# Editing a minibinder against rice uroporphyrinogen-III synthase

The target was chloroplastic uroporphyrinogen-III synthase from Oryza sativa subsp. japonica.

Target sequence: VTRERGKNAKLIAALEKHNVQSLELPLIKHVEGPDTDRLSAVLRDEKFDWITITSPEAAAVFLEGWKAAGNPKVRIAVVGAGTERVFDEVIQYNDGSLEVAFSPSKAMGKFLASELPRTTETTCKVLYPASAKAGHEIQNGLSNRGFEVTRLNTYTTVSVQDVDPLILKPALSAPVVAVASPSALRAWLNLASQVDNWGNAIACIGETTASAAKKFGLKSIYYPTTPGLDGWVESILEALRAHGQSKEAPGC

Starting binder: QEEEFYPLIVYEEEDFEEEFDEVLQQLISVDEDDGEEYEFLVNELRELFAYYGQPESILEDVLKDH

Modelled complex:
């Protein structure tokens, strides 16, 4: 699985309601981690009381290993609605071998670590397939509660260094570029430096990202006062109105 | 028709938990006297939460622990 389902889906859907189609440009990709090849064997050879999944990519990589292991019976704890949705198709068509049985009161790993049920009087074993970049708070929190945690680093992320010119050329012509963070903005501007005078509009999710755009010297910057999807959509639409007006059709 | 008229959504964002941990580690490392850097990082967390649809009240609860 190489797509971040649900991440930009709400933004794209909101723009479509305004009859605006959009392009996506991921400047990050998920790749195999150091433990990706171990996952199926661990699932075949060991029993776990819980498998904790904290991201959509962790869920997707887990499912590949789970299928390769022959669909062993597993009980899943998830963090976040997007992560849970990755399991929806499998649950619809499976024979009960995979069950999503827990989600914390708040959608963060900290609350998973503090709230995961302990249902046995013996050692409670947890498999935690995670990004190689993930911190240690979840596994430490579980261990402090007496869980025996096996962590597998089943994926990691790398920056996209090369963009196919067939994709990059239209991207450089986009009248509005929408970003949700200073790091996404910086990654875009590094690519856009191939065109010395790129100066189309930037629509930011909030003032902090917009402040970064101002520091880079960009002039056409749109953002809401309060960060949020609705304000980001309005900022994109405002930018399109301003920049769509400036690109007239060829004369008749 | 031509894709050059569509807005471009550029993202580099990892998973929420990973991105949160990255900013939190920077926040923990801030010099106690640098209130401007602290506030900037808190505001980055607010924008991160907004991107993922997480309530700001959860951010306030988490920041109390750090």
């Amino acid at each position: 699985v190489t797509r971040e389902r649900g991440k930009n889906a709400k933004l794209i859907a909101a723009l479509e309601k305004h009859n605006v189609q959009s392009l996506e440009l991921p400047l990050i990709k998920h790749v195999e981690g150091p433990d990706t090849d171990r996952l199926s064997a661990v699932l075949r050879d060991e029993k776990f009381d819980w498998i904790t999944i904290t991201s959509p990519e962790a869920a997707a990589v887990f499912l590949e290993g789970w299928k390769a292991a022959g669909n062993p019976k597993v009980r899943i704890a998830v963090v976040g609605a997007g992560t849970e949705r990755v399991f929806d198709e499998v649950i619809q068509y499976n024979d009960g071998s995979l069950e999503v049985a827990f989600s914390p009161s708040k959608a963060m790993g900290k609350f998973l670590a503090s709230e995961l049920p302990r249902t046995t009087e013996t050692t409670c074993k947890v498999l935690y397939p995670a990004s190689a970049k993930a911190g240690h708070e979840i596994q430490n929190g579980l261990s402090n509660r007496g869980f025996e945690v096996t962590r597998l680093n089943t994926y990691t992320t790398v920056s996209v260094q090369d963009v196919d010119p067939l994709i990059l050329k239209p991207a450089l012509s986009a009248p509005v570029v929408a970003v949700a963070s200073p790091s996404a903005l910086r990654a875009w501007l590094n690519l856009a430096s191939q065109v010395d005078n790129w100066g189309n509009a930037i629509a930011c999710i909030g003032e902090t990202t917009a402040s970064a755009a101002k520091k880079f010297g960009l002039k056409s910057i749109y953002y809401p006062t309060t960060p949020g999807l609705d304000g980001w959509v309005e900022s994109i639409l405002e930018a399109l109105r301003a920049h769509g007006q400036s690109k007239e059709a060829p004369g008749c | 028709q031509e894709e050059e008229f569509y807005p471009l959504i550029v993202y580099e964002e990892e998973d929420f938990e990973e991105e949160f941990d990255e900013v939190l580690q920077q926040l923990i490392s801030v010099d106690e006297d640098d209130g401007e850097e602290y506030e900037f990082l808190v505001n980055e967390l607010r924008e991160l939460f907004a991107y993922y649809g997480q309530p700001e009240s959860i951010l306030e609860d988490v920041l109390k622990d750090h």

All structures and binding outcomes here were computed rather than measured.

1. In simulations of the complex, the F5N/P7V variant was predicted to bind more favorably than the starting binder, and it became the parent for further edits. In the binder's strand, P7 had paired its backbone with target L23, whereas V7 paired with both Q21 and L23 and packed against target V176 and I236. Valine supplies the backbone NH that proline lacks, which probably helped. However, binder N5, though making only light contact itself, changed at the same time, and neighboring Y6 gained a hydrogen bond to the target's P170 backbone.

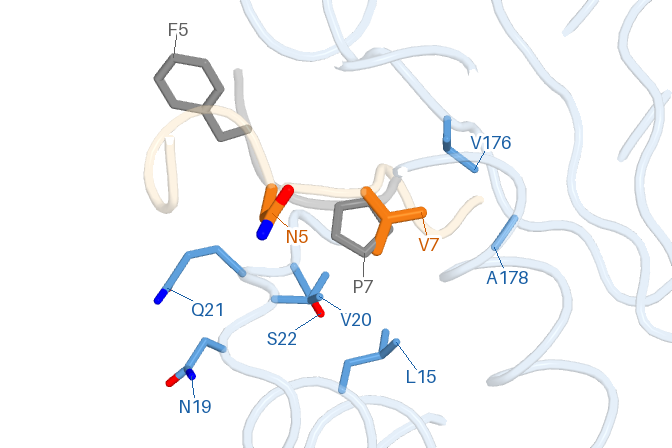
P7V and F5N near target V20, Q21 and V176, with old side chains in gray, new ones in orange and target residues in blue. Each close-up shows one of several predicted models, with close polar atoms joined by dashes; only those that persist from model to model count as bonds in the text.

2. According to the prediction, E17F/I58E made the binder no better or worse at holding the target, so the parent stayed. In the binder's first helix, E17 had rested against target S55 and P56, while F17 only grazed T54 and M108. Position 58, in the third helix, remained peripheral. The added aromatic ring apparently found little to bury itself against.

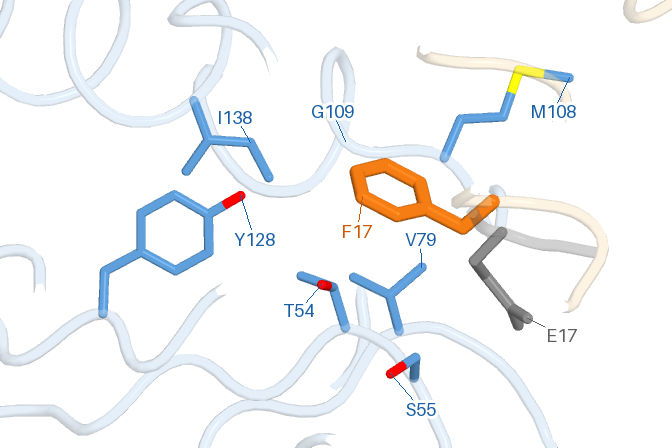
E17F near target T54, S55 and M108.

3. D21N/D61E appeared neutral for predicted binding and was not kept. In the binder's first helix, N21 removed a negative charge near target E137 and hydrogen-bonded to the target's K133 backbone. Binder E61 preserved the salt bridge that D61 had made with target K106. Relieving the like-charge pairing brought no net benefit in this combination.

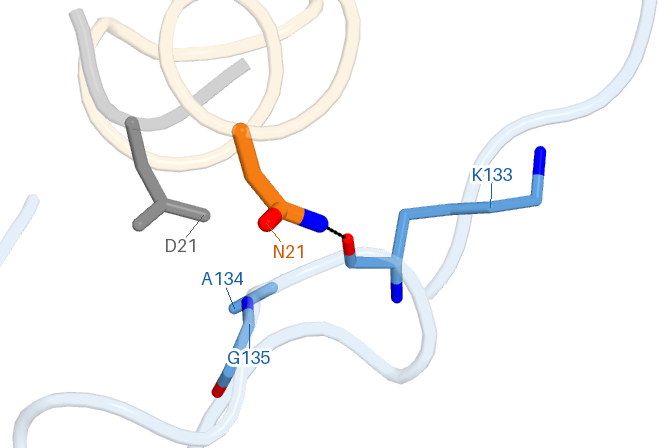
D21N beside target K133, A134 and G135.

4. In simulations, E4D/V10L/N43G/V62I was predicted to bind more favorably than the parent and replaced it. In the binder's strand, L10 kept valine's backbone pairing with target A178 and its packing against L27, V177 and W188, while exchanging A184 for V179. The longer side chain may have filled this hydrophobic site better, although no edit was isolated. Binder D4 stayed peripheral, G43 largely withdrew from target T208, and I62 still met target M108.

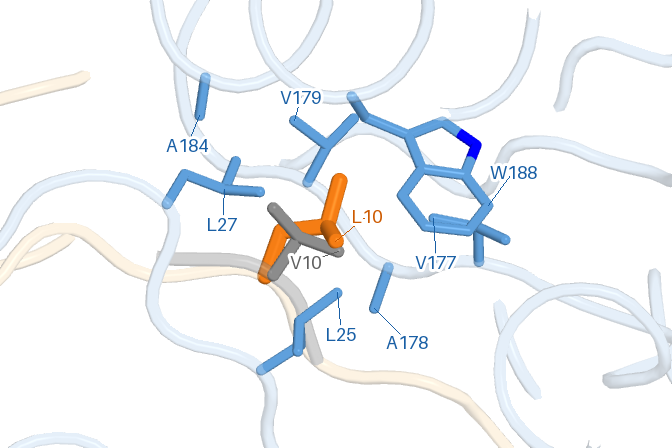
V10L among target L27, V177, V179 and W188.

5. According to the prediction, L8I/D15L/E17D/Y51E made the binder far worse at holding the target, and it was discarded. No reliable complex emerged, leaving only the old contacts to interpret. Binder L8 had packed against target L23, A171, V177 and W188, while binder D15 and E17 had met target P56. Y51, in the binder's second helix, had lain against target A180, I205 and W232, where a charge would plausibly be costly.

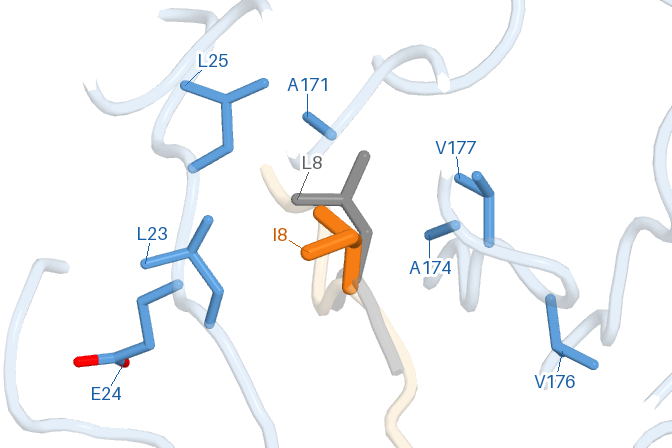
L8I near target L23, A171 and V177.

6. Y6M/E13L appeared to compromise predicted binding, and the parent was retained. Binder Y6 had packed against target Q21, A174 and P175 and hydrogen-bonded to the P170 and A174 backbones; methionine, lacking the ring and hydroxyl, met only Q21 and S22. In the loop after the binder's strand, L13 touched target P26 but lost E13's hydrogen bonds to target I28 and H30. Either loss could have mattered.

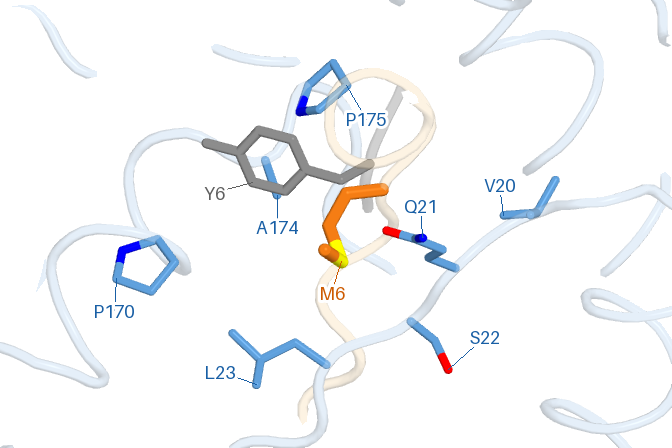
Y6M near target Q21, P170, A174 and P175.

7. In simulations, E14G/F20Y was predicted to bind about as favorably as the parent, which stayed in place. Glycine at binder loop position 14 gave up packing against target T157 but kept the backbone hydrogen bond to target K7. In the binder's first helix, Y20 settled more firmly on target M108. The E14 side chain therefore seemed dispensable, unless the two edits offset each other.

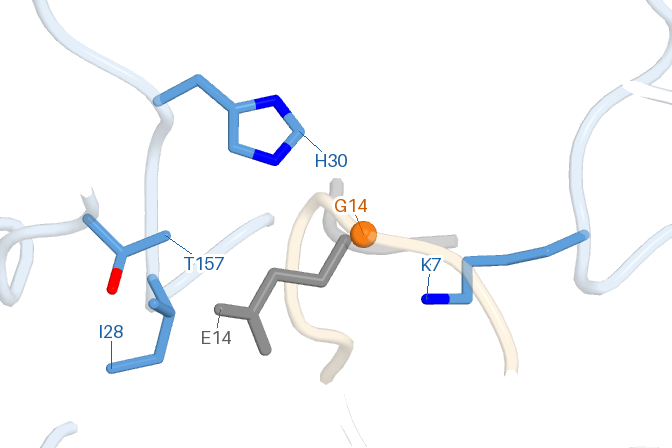
E14G near target K7, I28 and T157.

8. According to the prediction, E2K/F20H/F40M/Y51F made the binder worse at holding the target, and it was dropped. Binder F51 still packed against target K7, I205 and W232 but lost tyrosine's hydrogen bond to N8, suggesting a role for the hydroxyl. Binder M40, also in the second helix, kept target P182 but lost T208, another possible cost. Binder H20 met target M108, and K2 made no lasting contact.

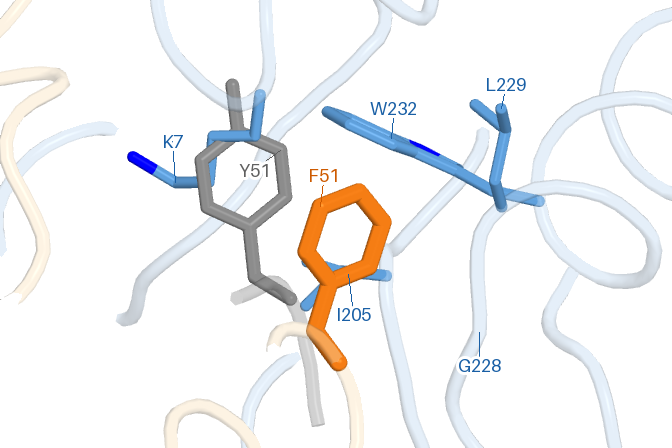
Y51F near target K7, I205 and W232, with the old binder laid onto the new pose.

9. V7N/Y11I/E17Y/L24W appeared neutral for predicted binding and was not adopted. Binder N7 kept its pairing with target Q21 but lost L23. Binder Y11 had paired with target L25 and L27, whereas I11 paired with A178 and entered the hydrophobic site that L10 occupied in the parent, suggesting that the strand had shifted. Binder Y17 packed against target V79, M108 and I138, while W24 left M108. These gains and losses may have cancelled.

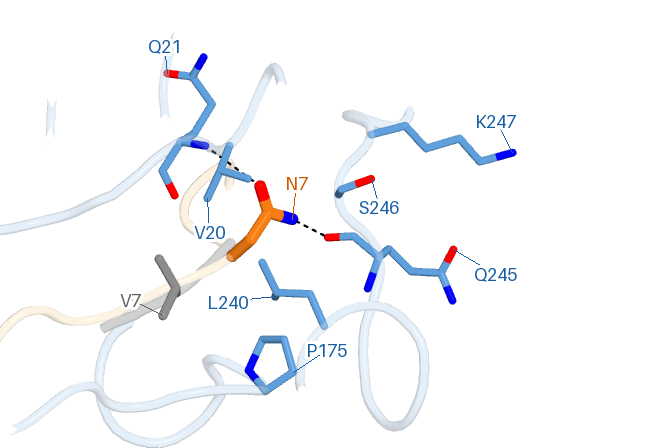
V7N near target V20, Q21 and L240.

10. In simulations, L8P/Y11F/E18K/E47S was predicted to bind far less favorably than the parent and was rejected. The complex could not be modelled with confidence. Proline could not have donated the backbone hydrogen bond needed for binder L8's strand pairing with target V176 and A178. Serine was probably too short to reproduce binder E47's hydrogen bonds to target E207, T208 and T209. Binder Y11's packing on target P26 and E18's bonds to target H30 and Y155 were also at stake.

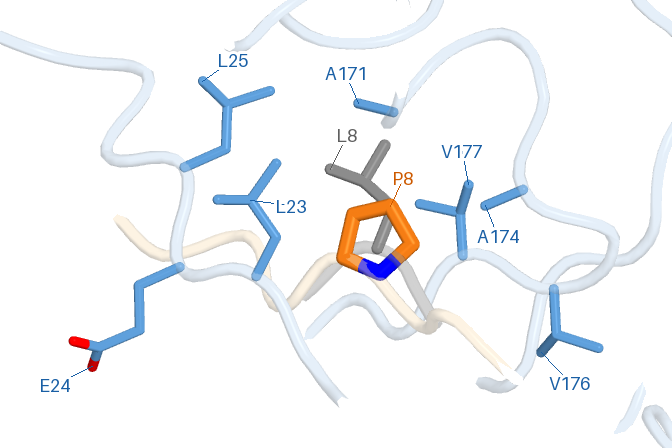
L8P near target L23, V176 and V177.

11. According to the prediction, L8I/L24P/Q25Y/D61I made the binder far worse at holding the target, so the parent remained. No dependable binding geometry was found. Binder L24 had packed against target M108, and proline may have disrupted the first helix there. Isoleucine also changed the branching at binder position 8, beside target V177. Binder Q25 and D61 had only brushed the target.

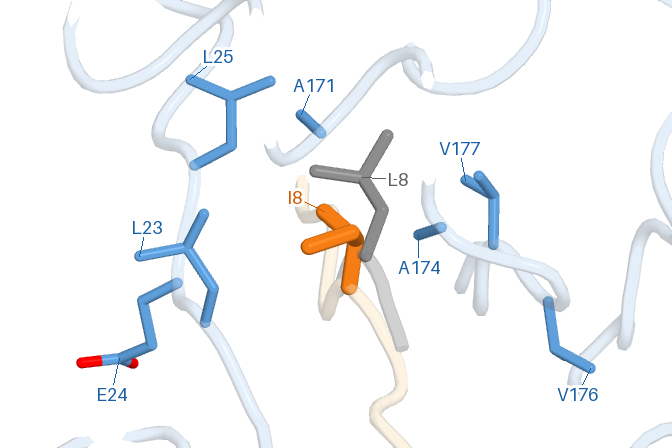
L8I beside target L23, L25 and V177.

12. N5Y/Y6I/E47T/Y51W appeared to compromise predicted binding severely and was set aside, with no trustworthy complex to inspect. Binder N5 had paired with target Q21, and Y6 and Y51 both lost their hydroxyls. Binder E47 had capped the start of a target helix around T208 and T209, where exposed backbone NH groups suit a carboxylate. Shorter, uncharged threonine probably could not substitute, though the blame could not be divided.

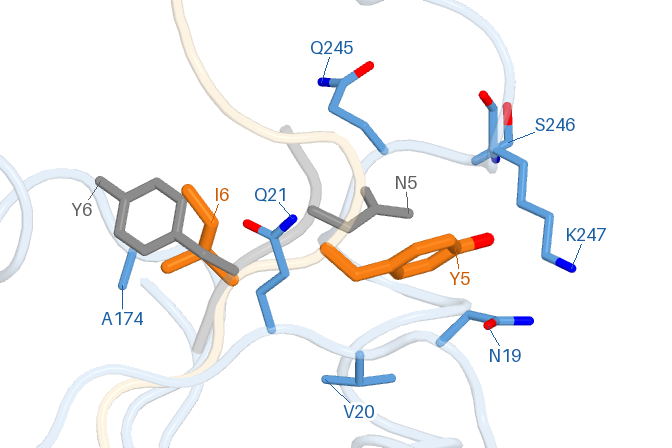
Y6I and N5Y near target V20, Q21 and A174.

13. In simulations, Y6L/L10K/D15E/D61S was predicted to bind far less favorably than the parent and was discarded. The binder shifted on the target. Its K10 merely skimmed target N8, L25 and L27, losing leucine's hydrophobic packing and pairing with A178, probably because the site disfavored a buried charge. Binder L6 met only target S22, E15 stayed against target P56, and S61 made no steady contact.

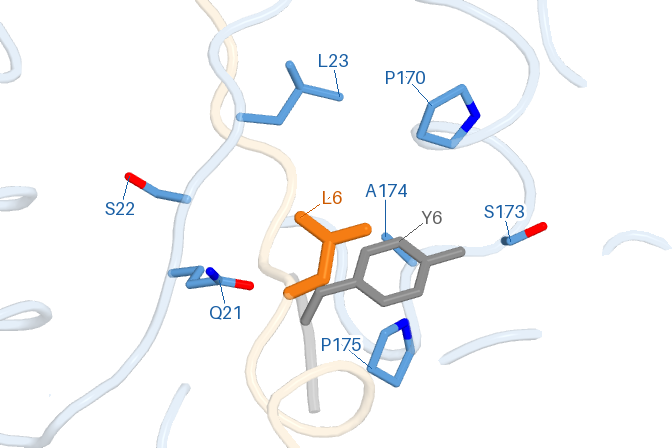
Y6L near target S22, A174 and P175.

14. According to the prediction, E12P/E18D made the binder worse at holding the target, and it was not kept. Just beyond the binder's strand, E12 had hydrogen-bonded to target K7, S183 and A184; proline lost these bonds, and neighboring E13 lost its pairing with target I28. The shorter binder D18 still reached target Y155 but no longer H30. Both edits thus removed polar contacts.

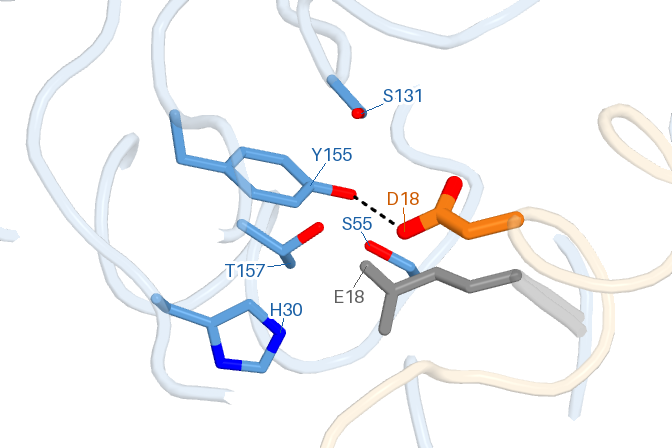
E18D near target H30 and Y155.

15. E12P/E14G appeared to compromise predicted binding, leaving the parent unchanged. Binder P12 again lost glutamate's hydrogen bonds, and G14 now only grazed target K7 and I28. Because E14G had been tolerated in variant 7, proline was the likelier cause. Its rigid ring may have distorted the loop and the adjoining strand, where binder Y11 lost its pairing with target L25.

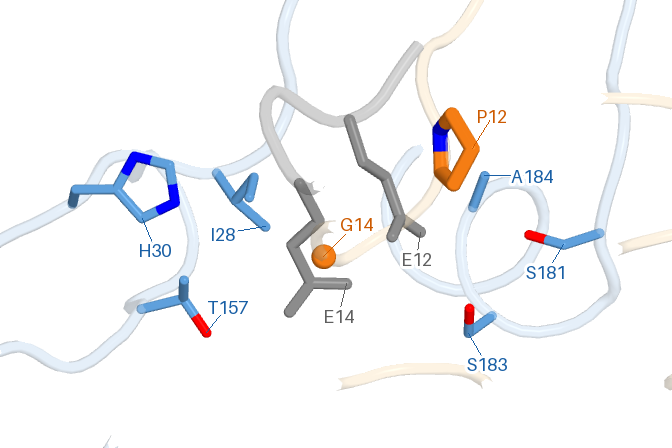
E12P and E14G near target I28, T157, S183 and A184.

16. In simulations, E3S/V7A/L8I/Y11G was predicted to bind less favorably than the parent and was dropped. The edited strand positions kept their backbone pairing but lost packing: binder A7 left target I236, I8 traded V177 and W188 for L25 and A174, and G11 had no side chain to lay on P26. Binder S3 also left target Q245. Backbone pairing alone seemed insufficient, although L8I did not always abolish the modelled complex.

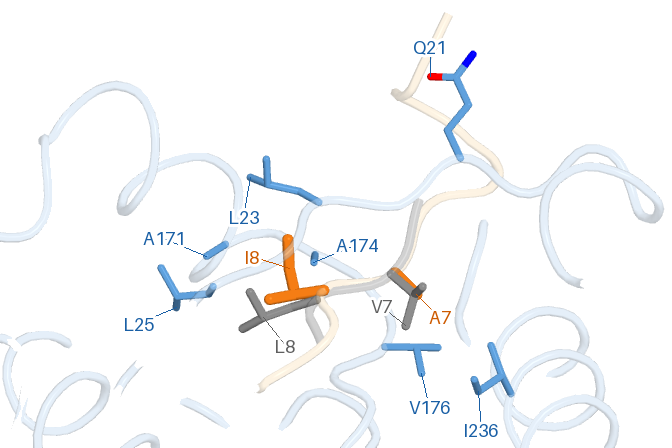
L8I and V7A near target L23, V176 and I236.

17. According to the prediction, N5H/G43D/Y51L/D65Y made the binder far worse at holding the target, and it was rejected. Binder L51 kept target A180, I205 and W232 but lost K7 and the hydrogen bond to N8. Binder Y65 lost the salt bridge to target K106, while D43 brought a second carboxylate near E47 at target T208. Binder H5 still paired with target Q21. These modest changes did not fully explain so large a drop.

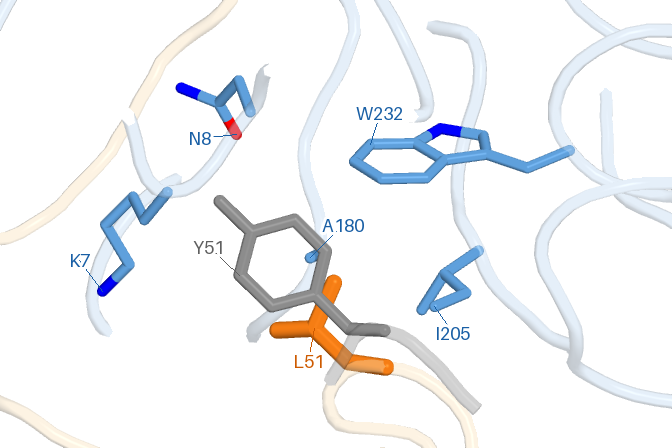
Y51L among target K7, N8, I205 and W232.

The best design overall was variant 4, which carried E4D/F5N/P7V/V10L/N43G/V62I and was predicted to bind better than the starting binder.

Final binder: QEEDNYVLILYEEEDFEEEFDEVLQQLISVDEDDGEEYEFLVGELRELFAYYGQPESILEDILKDH

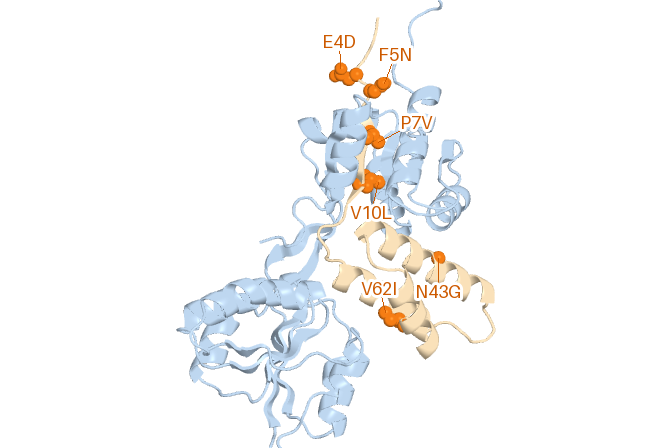
The final complex, with the target in pale blue, the binder in pale orange and side chains that differ from the start as orange spheres.

For this target, the predictions favored a binder strand, spanning positions 6 to 11, paired with target Q21 to L27 on one side and V176 to A178 on the other. Its preferred side chains were tyrosine at 6, valine at 7 and leucine at 8 and 10, the leucines packing against target V177 and W188. Binder I9, never edited, and Y11 added further packing.

Beyond the strand, the predictions favored glutamate at binder position 12 for target S183 and A184, glutamate at 47 for the helix start at target T208, and tyrosine at 51, combining packing on target W232 with a hydrogen bond to N8. Every variant that changed binder Y6, L8, E12, E47 or Y51 fared worse, although always alongside other edits. Binder positions 14, 17, 20, 21, 58 and 61 each accepted a substitution with little net effect. The predictions argued against proline in the strand or at position 12, charge at the hydrophobic positions 10 and 51, and stripping the strand of its packing side chains.